Scientist: The target is a fimbrial-type adhesion domain-containing protein from Enterobacteriaceae.

Target sequence: MKKALFCVAASTFLMLGAAHASTDSNDISANLTVKGNLHETPQIAGCTITLDKGSVALNSNLADMPSQGDKAVNASSVNLVIRSLAPTVAPYDACTQELTDGHIAFKVTGVGDSVENTVLANTQVTGGAQGVGVGIYDTEGESVPLNSVVNLLDSGGEAGIGEISVGLVKLKNQTPTAGLVAAALTIEVAHI

Starting nanobody, numbered sequentially along its chain: EVQLVESGGRLVRTGGSLRLSCAASGRTSSILDIGWFRQAPGKEREVVAAIKTDGSPTWHADFVKGRFTISRDNAKNTVYLQMNSLKPEDTAVYYCAALVYKDSRSSTKYYWGQGTQVTVSS

In silico complex, binder last:
Amino acid sequence: MKKALFCVAASTFLMLGAAHASTDSNDISANLTVKGNLHETPQIAGCTITLDKGSVALNSNLADMPSQGDKAVNASSVNLVIRSLAPTVAPYDACTQELTDGHIAFKVTGVGDSVENTVLANTQVTGGAQGVGVGIYDTEGESVPLNSVVNLLDSGGEAGIGEISVGLVKLKNQTPTAGLVAAALTIEVAHI
Amino acid sequence: EVQLVESGGRLVRTGGSLRLSCAASGRTSSILDIGWFRQAPGKEREVVAAIKTDGSPTWHADFVKGRFTISRDNAKNTVYLQMNSLKPEDTAVYYCAALVYKDSRSSTKYYWGQGTQVTVSS
Repeated sequence: MKKALFCVAASTFLMLGAAHASTDSNDISANLTVKGNLHETPQIAGCTITLDKGSVALNSNLADMPSQGDKAVNASSVNLVIRSLAPTVAPYDACTQELTDGHIAFKVTGVGDSVENTVLANTQVTGGAQGVGVGIYDTEGESVPLNSVVNLLDSGGEAGIGEISVGLVKLKNQTPTAGLVAAALTIEVAHI
Repeated sequence: EVQLVESGGRLVRTGGSLRLSCAASGRTSSILDIGWFRQAPGKEREVVAAIKTDGSPTWHADFVKGRFTISRDNAKNTVYLQMNSLKPEDTAVYYCAALVYKDSRSSTKYYWGQGTQVTVSS
């Protein structure tokens, strides 16, 4: 309030003008491309990965968005299944054996933010929102940094089940602006 | 849960054709894939063919490639096995099985039909 009091008063005048304007002016729309990838090794021979969707539409308002690293707000799920090309029952093939042994996990990769490289960067060229990105979250809503290992939900069956969620975030130490967001992520199968 | 009912098994001559059907009911939206297995007398059960619900290519065991074709009618929740150029070695009980999400969606389970007998005579 100190030396910003008169600037706050001027900002309050601008806020009154913004309050008169529709809150839709602070809306963020995002289109996120999602892909799965598996680099086959002998240990996971015959494994495949499938996602429940290839894209995610996200809509939020700047006022409602969490900060980078904070818990998820209004995140959308992406589900994945890792399983053998062929159905198997015991004795299992390599893929199914590694799944039941808990040796398969995944990472989320993509173009990361320029400061921490932990959330997806907005790559929208024209009309792009500034100071915003796309966060990745686990099933408890905790932030998952890019390139970190994420465990499958249950690896005791013939298929491995995974889930993440995605949501718009304000980047740390930046002034966010409304606009469009484009981003892409890849779910990379990891042997552990 | 999921119920599977096979039909279409019968006696056919060597070189003949037969189509098996597997009708799925219950929690069919939770099915990940449906496959055909067979078990001949004195032998272990073996996978024949499978079809996934995610649009992946179908899978066929090498011993049936070019002779058997799996297909699905999504509207009817029914999977078919078209069996051509049948051999005496194809004589078996044929089972339909589905890999299904459990209620929690954190794990999976196989559900099995009762089987249908296919007999191929010389």

The structures are computed, so every binding effect is a prediction rather than a measurement.

What happens when the binder takes D33T, W59Y and S107E together?

Colleague: That design is predicted to be strongly deleterious. In the starting binder, D33 in CDR1 forms a salt bridge with target R83, W59 in CDR2 lies against target L85 and A86, and S107 in CDR3 meets target D154. The variant cannot be placed reliably. Losing the salt bridge, shrinking the ring or bringing two acids together could each contribute.

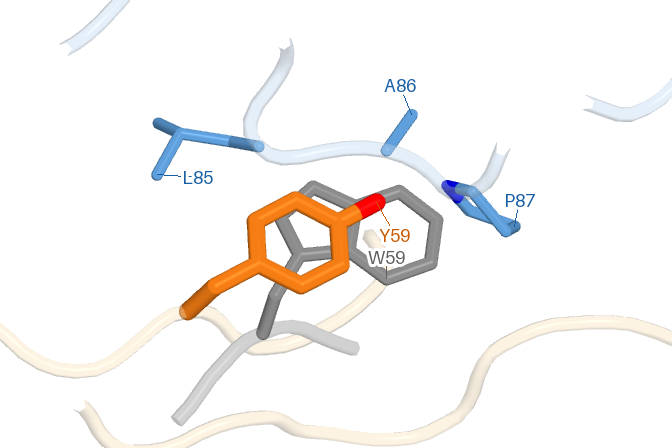
Binder edit W59Y is shown with the old side chain gray, the new one orange, and target L85, A86 and P87 blue. Throughout, dashed lines are the polar contacts of just the one model drawn; the text goes by what most predictions agree on, which may be fewer bonds.

Scientist: What about L32Y, also on the starting binder?

Colleague: It is predicted to be highly deleterious too. Binder L32, in CDR1, makes a hydrophobic contact with V81 on a target strand. With tyrosine there is no dependable pose, perhaps because its larger, polar-tipped ring does not fit where leucine does.

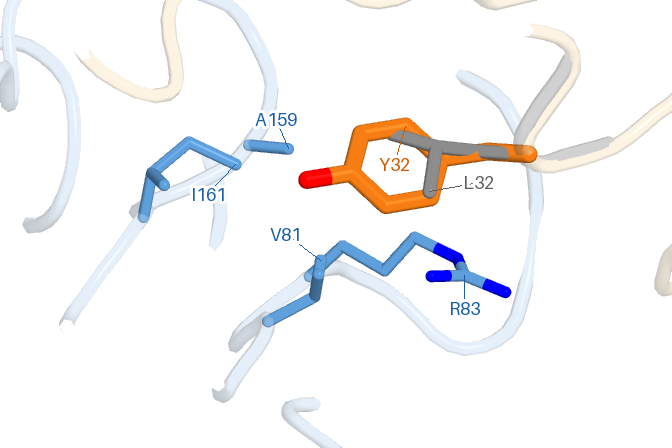
L32Y is overlaid on the starting pose beside target V81, R83, A159 and I161.

Scientist: How does P57E in CDR2 fare?

Colleague: This edit is predicted to be strongly beneficial, and the design becomes the current lead. The proline has no lasting contact, whereas glutamate hydrogen-bonds to target T48 and rests against target L85. Its carboxylate suits a polar partner, while its carbon stem can lie along a leucine. Elsewhere, binder T108 gains contact with target A159.

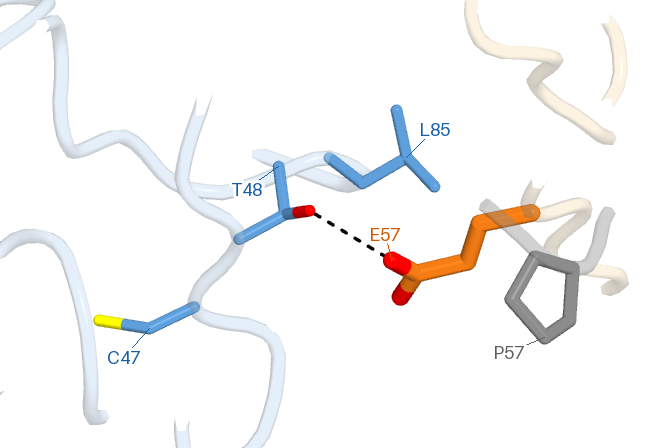
P57E appears with target C47, T48 and L85, the old binder overlaid on the new pose.

Scientist: And adding R105Y and S107M in CDR3?

Colleague: The pair is predicted to be beneficial, so both join E57 in the current lead. The local contacts do not explain why. Binder R105 gives up a salt bridge with target E163, binder S107 loses a faint touch on target I161, and neither replacement engages steadily. The benefit may be indirect, since binder L32 now packs against target R83, and binder K52 against target T48.

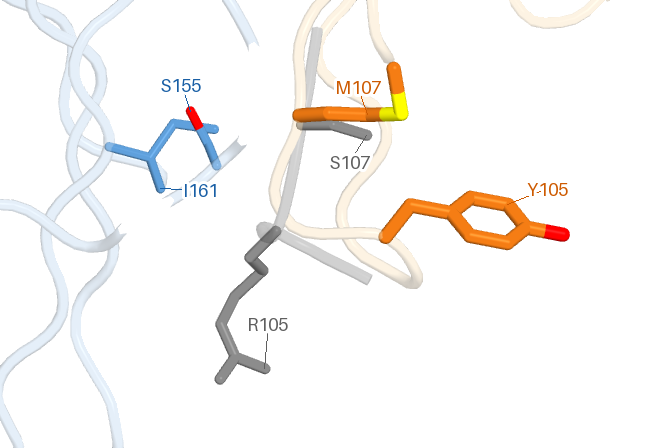
R105Y and S107M appear with target S155 and I161, the old binder overlaid on the new pose.

Scientist: What does E57G do?

Colleague: Glycine is predicted to be severely deleterious. It removes the side chain that reaches target T48 and L85, and the complex becomes uncertain. With both proline and glycine well behind glutamate, the earlier gain probably comes from what glutamate supplies, beyond any relief of proline's rigidity.

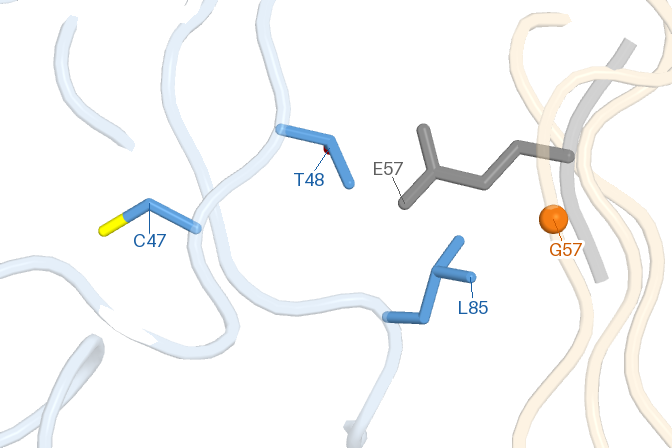
E57G is shown near target C47, T48 and L85.

Scientist: Suppose the edits are K52Y and S106L.

Colleague: Together they are predicted to be strongly deleterious. In the current lead, K52 in CDR2 lies against target T48 and hydrogen-bonds to it and to the backbone of target I49. Binder S106, in CDR3, only grazes target L153, S155 and I161. No reliable arrangement emerges for the variant. The lysine has more to lose, but this design cannot separate the edits.

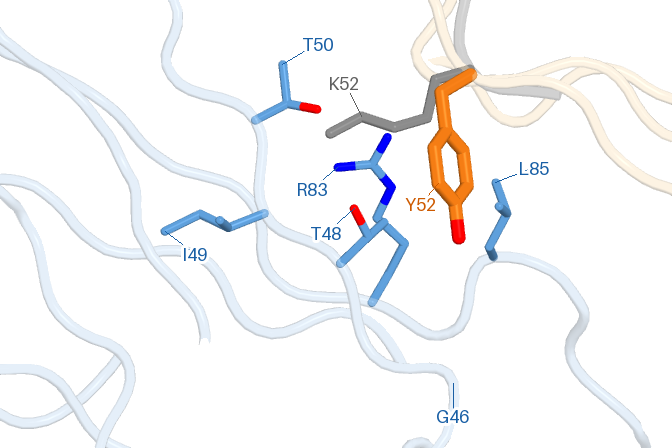
K52Y is overlaid on the lead's pose with target G46, T48, I49, T50, R83 and L85.

Scientist: What about K52L alone?

Colleague: It is also predicted to be highly deleterious. Binder K52 sits close to target R83, another positive charge, and leucine would remove that repulsion. But its side chain cannot hydrogen-bond to target T48 or I49, and the binder finds no convincing position. Those bonds seem to outweigh the awkward charge.

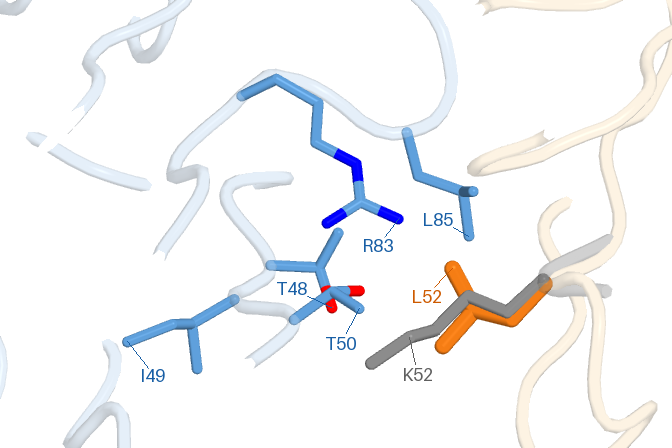
K52L is overlaid on the lead's pose with target T48, I49, T50, R83 and L85.

Scientist: And K52Q?

Colleague: Again the edit is predicted to be strongly deleterious, with no trustworthy pose. Glutamine can donate hydrogen bonds, so polarity alone appears insufficient. Lysine's reach and charged tip may be what let it engage target T48 and the I49 backbone together.

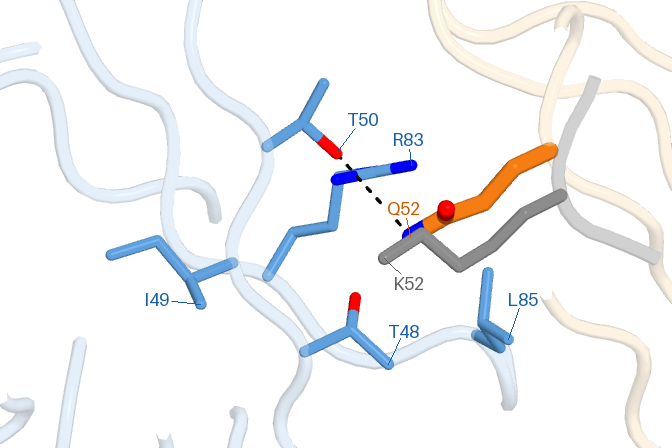
K52Q is shown among target T48, I49, T50, R83 and L85.

Scientist: How do A50F and E57D, both in CDR2, turn out?

Colleague: They are predicted to be very deleterious. Binder A50 and E57 both sit against target L85 in the current lead. The variant docks differently, with F50 just brushing target T50 and R83, and D57 skimming target D52. The ring may be too bulky for alanine's place, or aspartate too short to do glutamate's job.

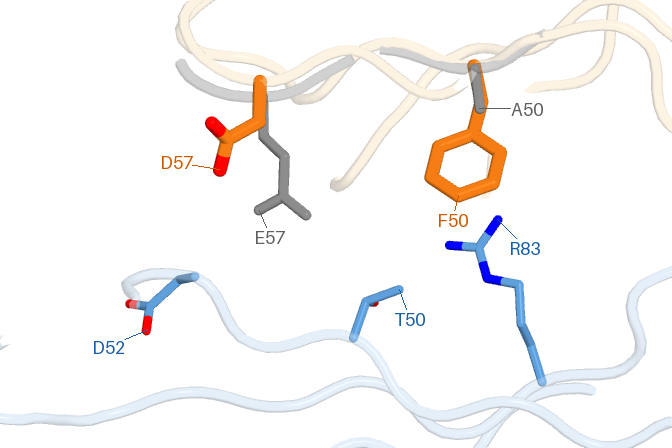
A50F and E57D appear with target T50, D52 and R83, the old binder overlaid on the new pose.

Scientist: What comes of A50W with Y101V and D103Q in CDR3?

Colleague: This design is predicted to be severely deleterious, and it also shifts the pose. Binder position 50 trades target L85 for T50. Binder Y101 covers target V81 and I161, whereas valine scarcely reaches I161, and binder position 103 has no steady partner either way. Both designs with a large ring at 50 move the binder, which suggests crowding, though neither isolates that edit.

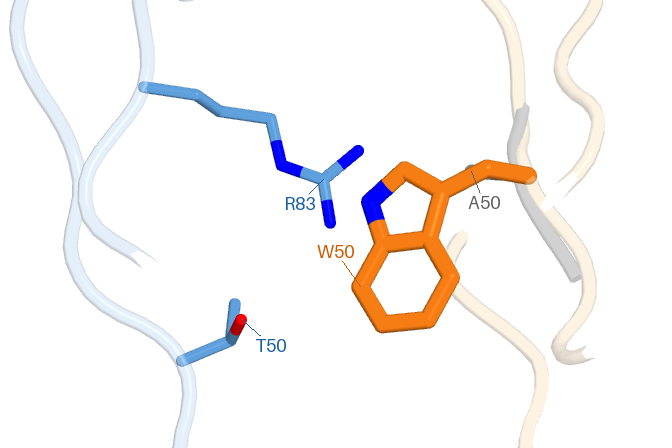
A50W appears with target T50 and R83, the old binder overlaid on the new pose.

Scientist: What about K52F with L99F?

Colleague: The combination is predicted to be strongly deleterious and leaves the binder's placement unresolved. Phenylalanine cannot make the hydrogen bonds of binder K52, consistent with the other replacements there. Binder L99, in CDR3, lies against target R83, where a ring might crowd the arginine, but its share of the loss is unknown.

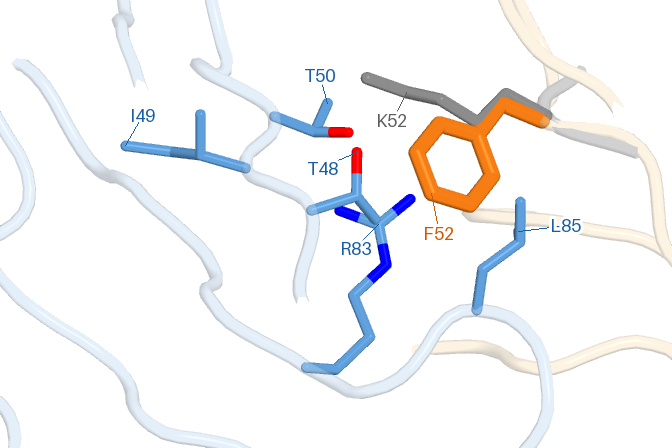
K52F is overlaid on the lead's pose with target T48, I49, T50, R83 and L85.

Scientist: And Y101F with T108N, both in CDR3?

Colleague: These are predicted to be highly deleterious. Binder F101 keeps the packing against target V81 and I161. Binder T108 rests on target A159, while asparagine only glances off A159 and V81. Losing threonine's methyl group may loosen that contact, although the missing tyrosine hydroxyl could matter too. Such modest contact changes do not fully explain so large a loss.

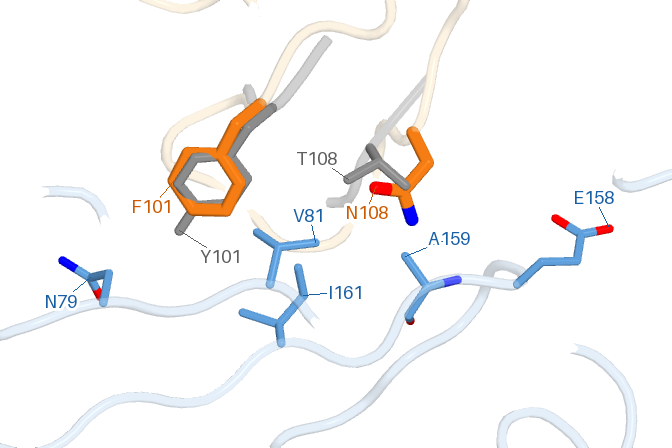
Y101F and T108N are shown with target N79, V81, E158, A159 and I161.

Scientist: What does D33S do by itself?

Colleague: Serine is predicted to be severely deleterious. Binder D33 pairs with target R83 and also contacts target L85, and without it no pose is dependable. A small neutral hydroxyl cannot balance arginine's charge, so the salt bridge looks like an anchor. That fits the earlier design containing D33T.

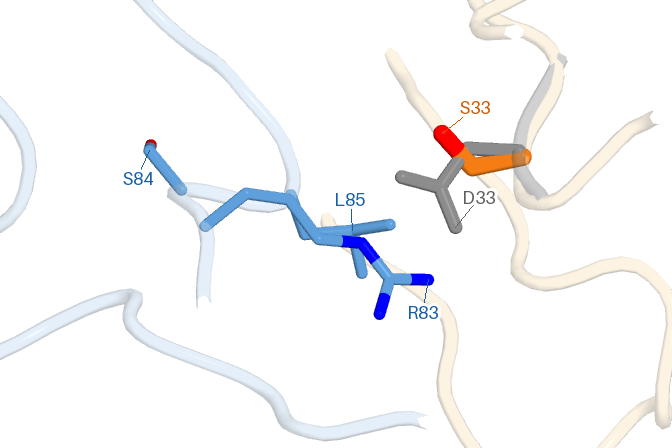
D33S is overlaid on the lead's pose with target R83, S84 and L85.

Scientist: How about I51F and W59Y in CDR2?

Colleague: That pair is predicted to be strongly deleterious. Binder I51 hardly meets target L85, while W59 spreads across target L85 and A86. The variant has no settled placement. Tyrosine may cover this nonpolar loop less well, or phenylalanine may distort CDR2. Both designs containing W59Y fare poorly, but each carries other edits.

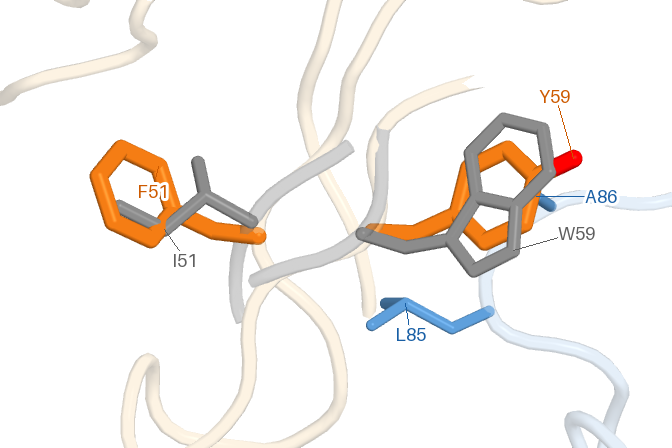
I51F and W59Y are overlaid on the lead's pose with target L85 and A86.

Scientist: What happens with Y105R, S106L and M107V in CDR3?

Colleague: The trio is predicted to be beneficial, and all three enter the current lead. The restored binder R105, like the tyrosine, makes no steady contact. Binder L106 keeps serine's light touches on target L153, S155 and I161 and adds others on N79, G156 and E163. Binder V107 brushes target G156 and I161, where methionine has no regular partner. Several weak contacts may add up, though no single edit can take the credit. Leucine's presence here also suggests that K52Y is the main liability in their earlier pairing.

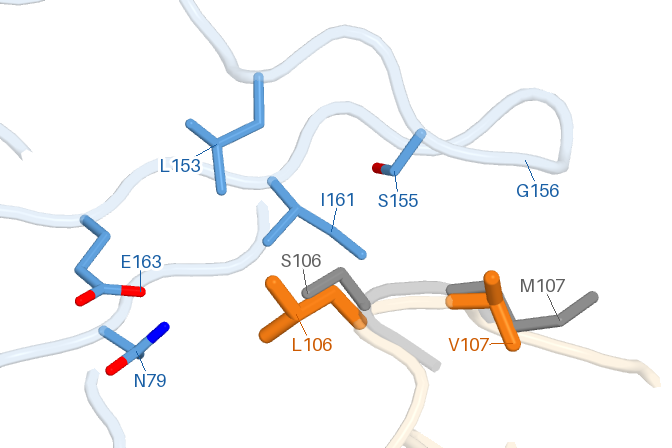
S106L and M107V are shown with target N79, L153, S155, G156, I161 and E163.

Scientist: And D103I in CDR3?

Colleague: It is predicted to be roughly neutral, so the current lead keeps D103. The aspartate has no stable contact, while isoleucine packs against target D52 and N79, and binder Y101 gains a hydrogen bond to that N79. Covering polar residues with a hydrophobic side chain may cost about as much as the new contacts return.

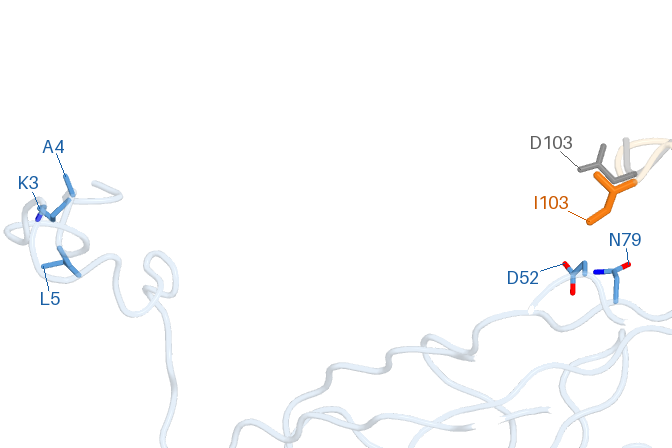
D103I is shown with target K3, A4, L5, D52 and N79.

Scientist: Which design comes out best overall?

Colleague: It is the one carrying P57E, S106L and S107V relative to the start, with position 105 back at arginine. Together these edits are predicted to be strongly beneficial, and the interface is modeled with confidence.

Its sequence is: EVQLVESGGRLVRTGGSLRLSCAASGRTSSILDIGWFRQAPGKEREVVAAIKTDGSETWHADFVKGRFTISRDNAKNTVYLQMNSLKPEDTAVYYCAALVYKDSRLVTKYYWGQGTQVTVSS

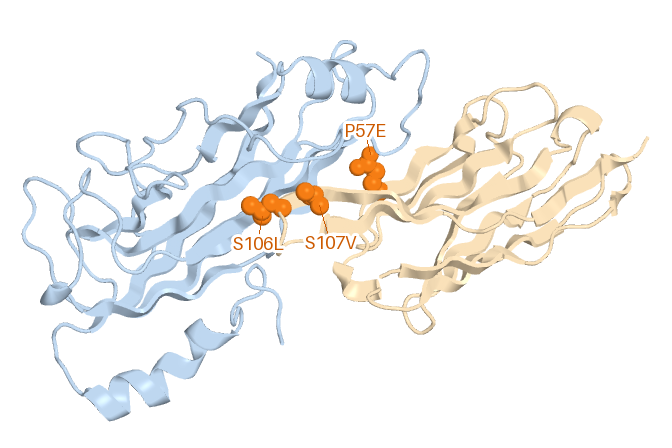
The whole complex shows the target in pale blue and the binder in pale orange, with side chains that differ from the start as orange spheres.

Scientist: So what does this target want from a binder?

Colleague: The predictions favor three polar anchors on the binder, each supported by single edits: an acidic D33 for target R83, a long, positively charged K52 for target T48 and the I49 backbone, and a glutamate at 57 reaching target T48 and L85.

Around them, the models favor closely fitted nonpolar surfaces. Binder L32 lies on target T50, V81 and R83, with binder L99 also against that arginine. On the target loop, a small binder A50 meets L85, a broad W59 covers L85 and A86, framework V47 meets A86, and Y110 meets P87. Binder Y101 covers target V81 and I161, and binder T108 sits on target A159. Aliphatic side chains appear useful at binder 106 and 107, although that evidence comes from combined edits.

The predictions argue against shortening or neutralizing the anchors, replacing binder K52 merely because a like charge is nearby, and putting a bulky ring at binder 32 or, less certainly, 50. Extra contact alone, as at binder 103, need not improve predicted binding.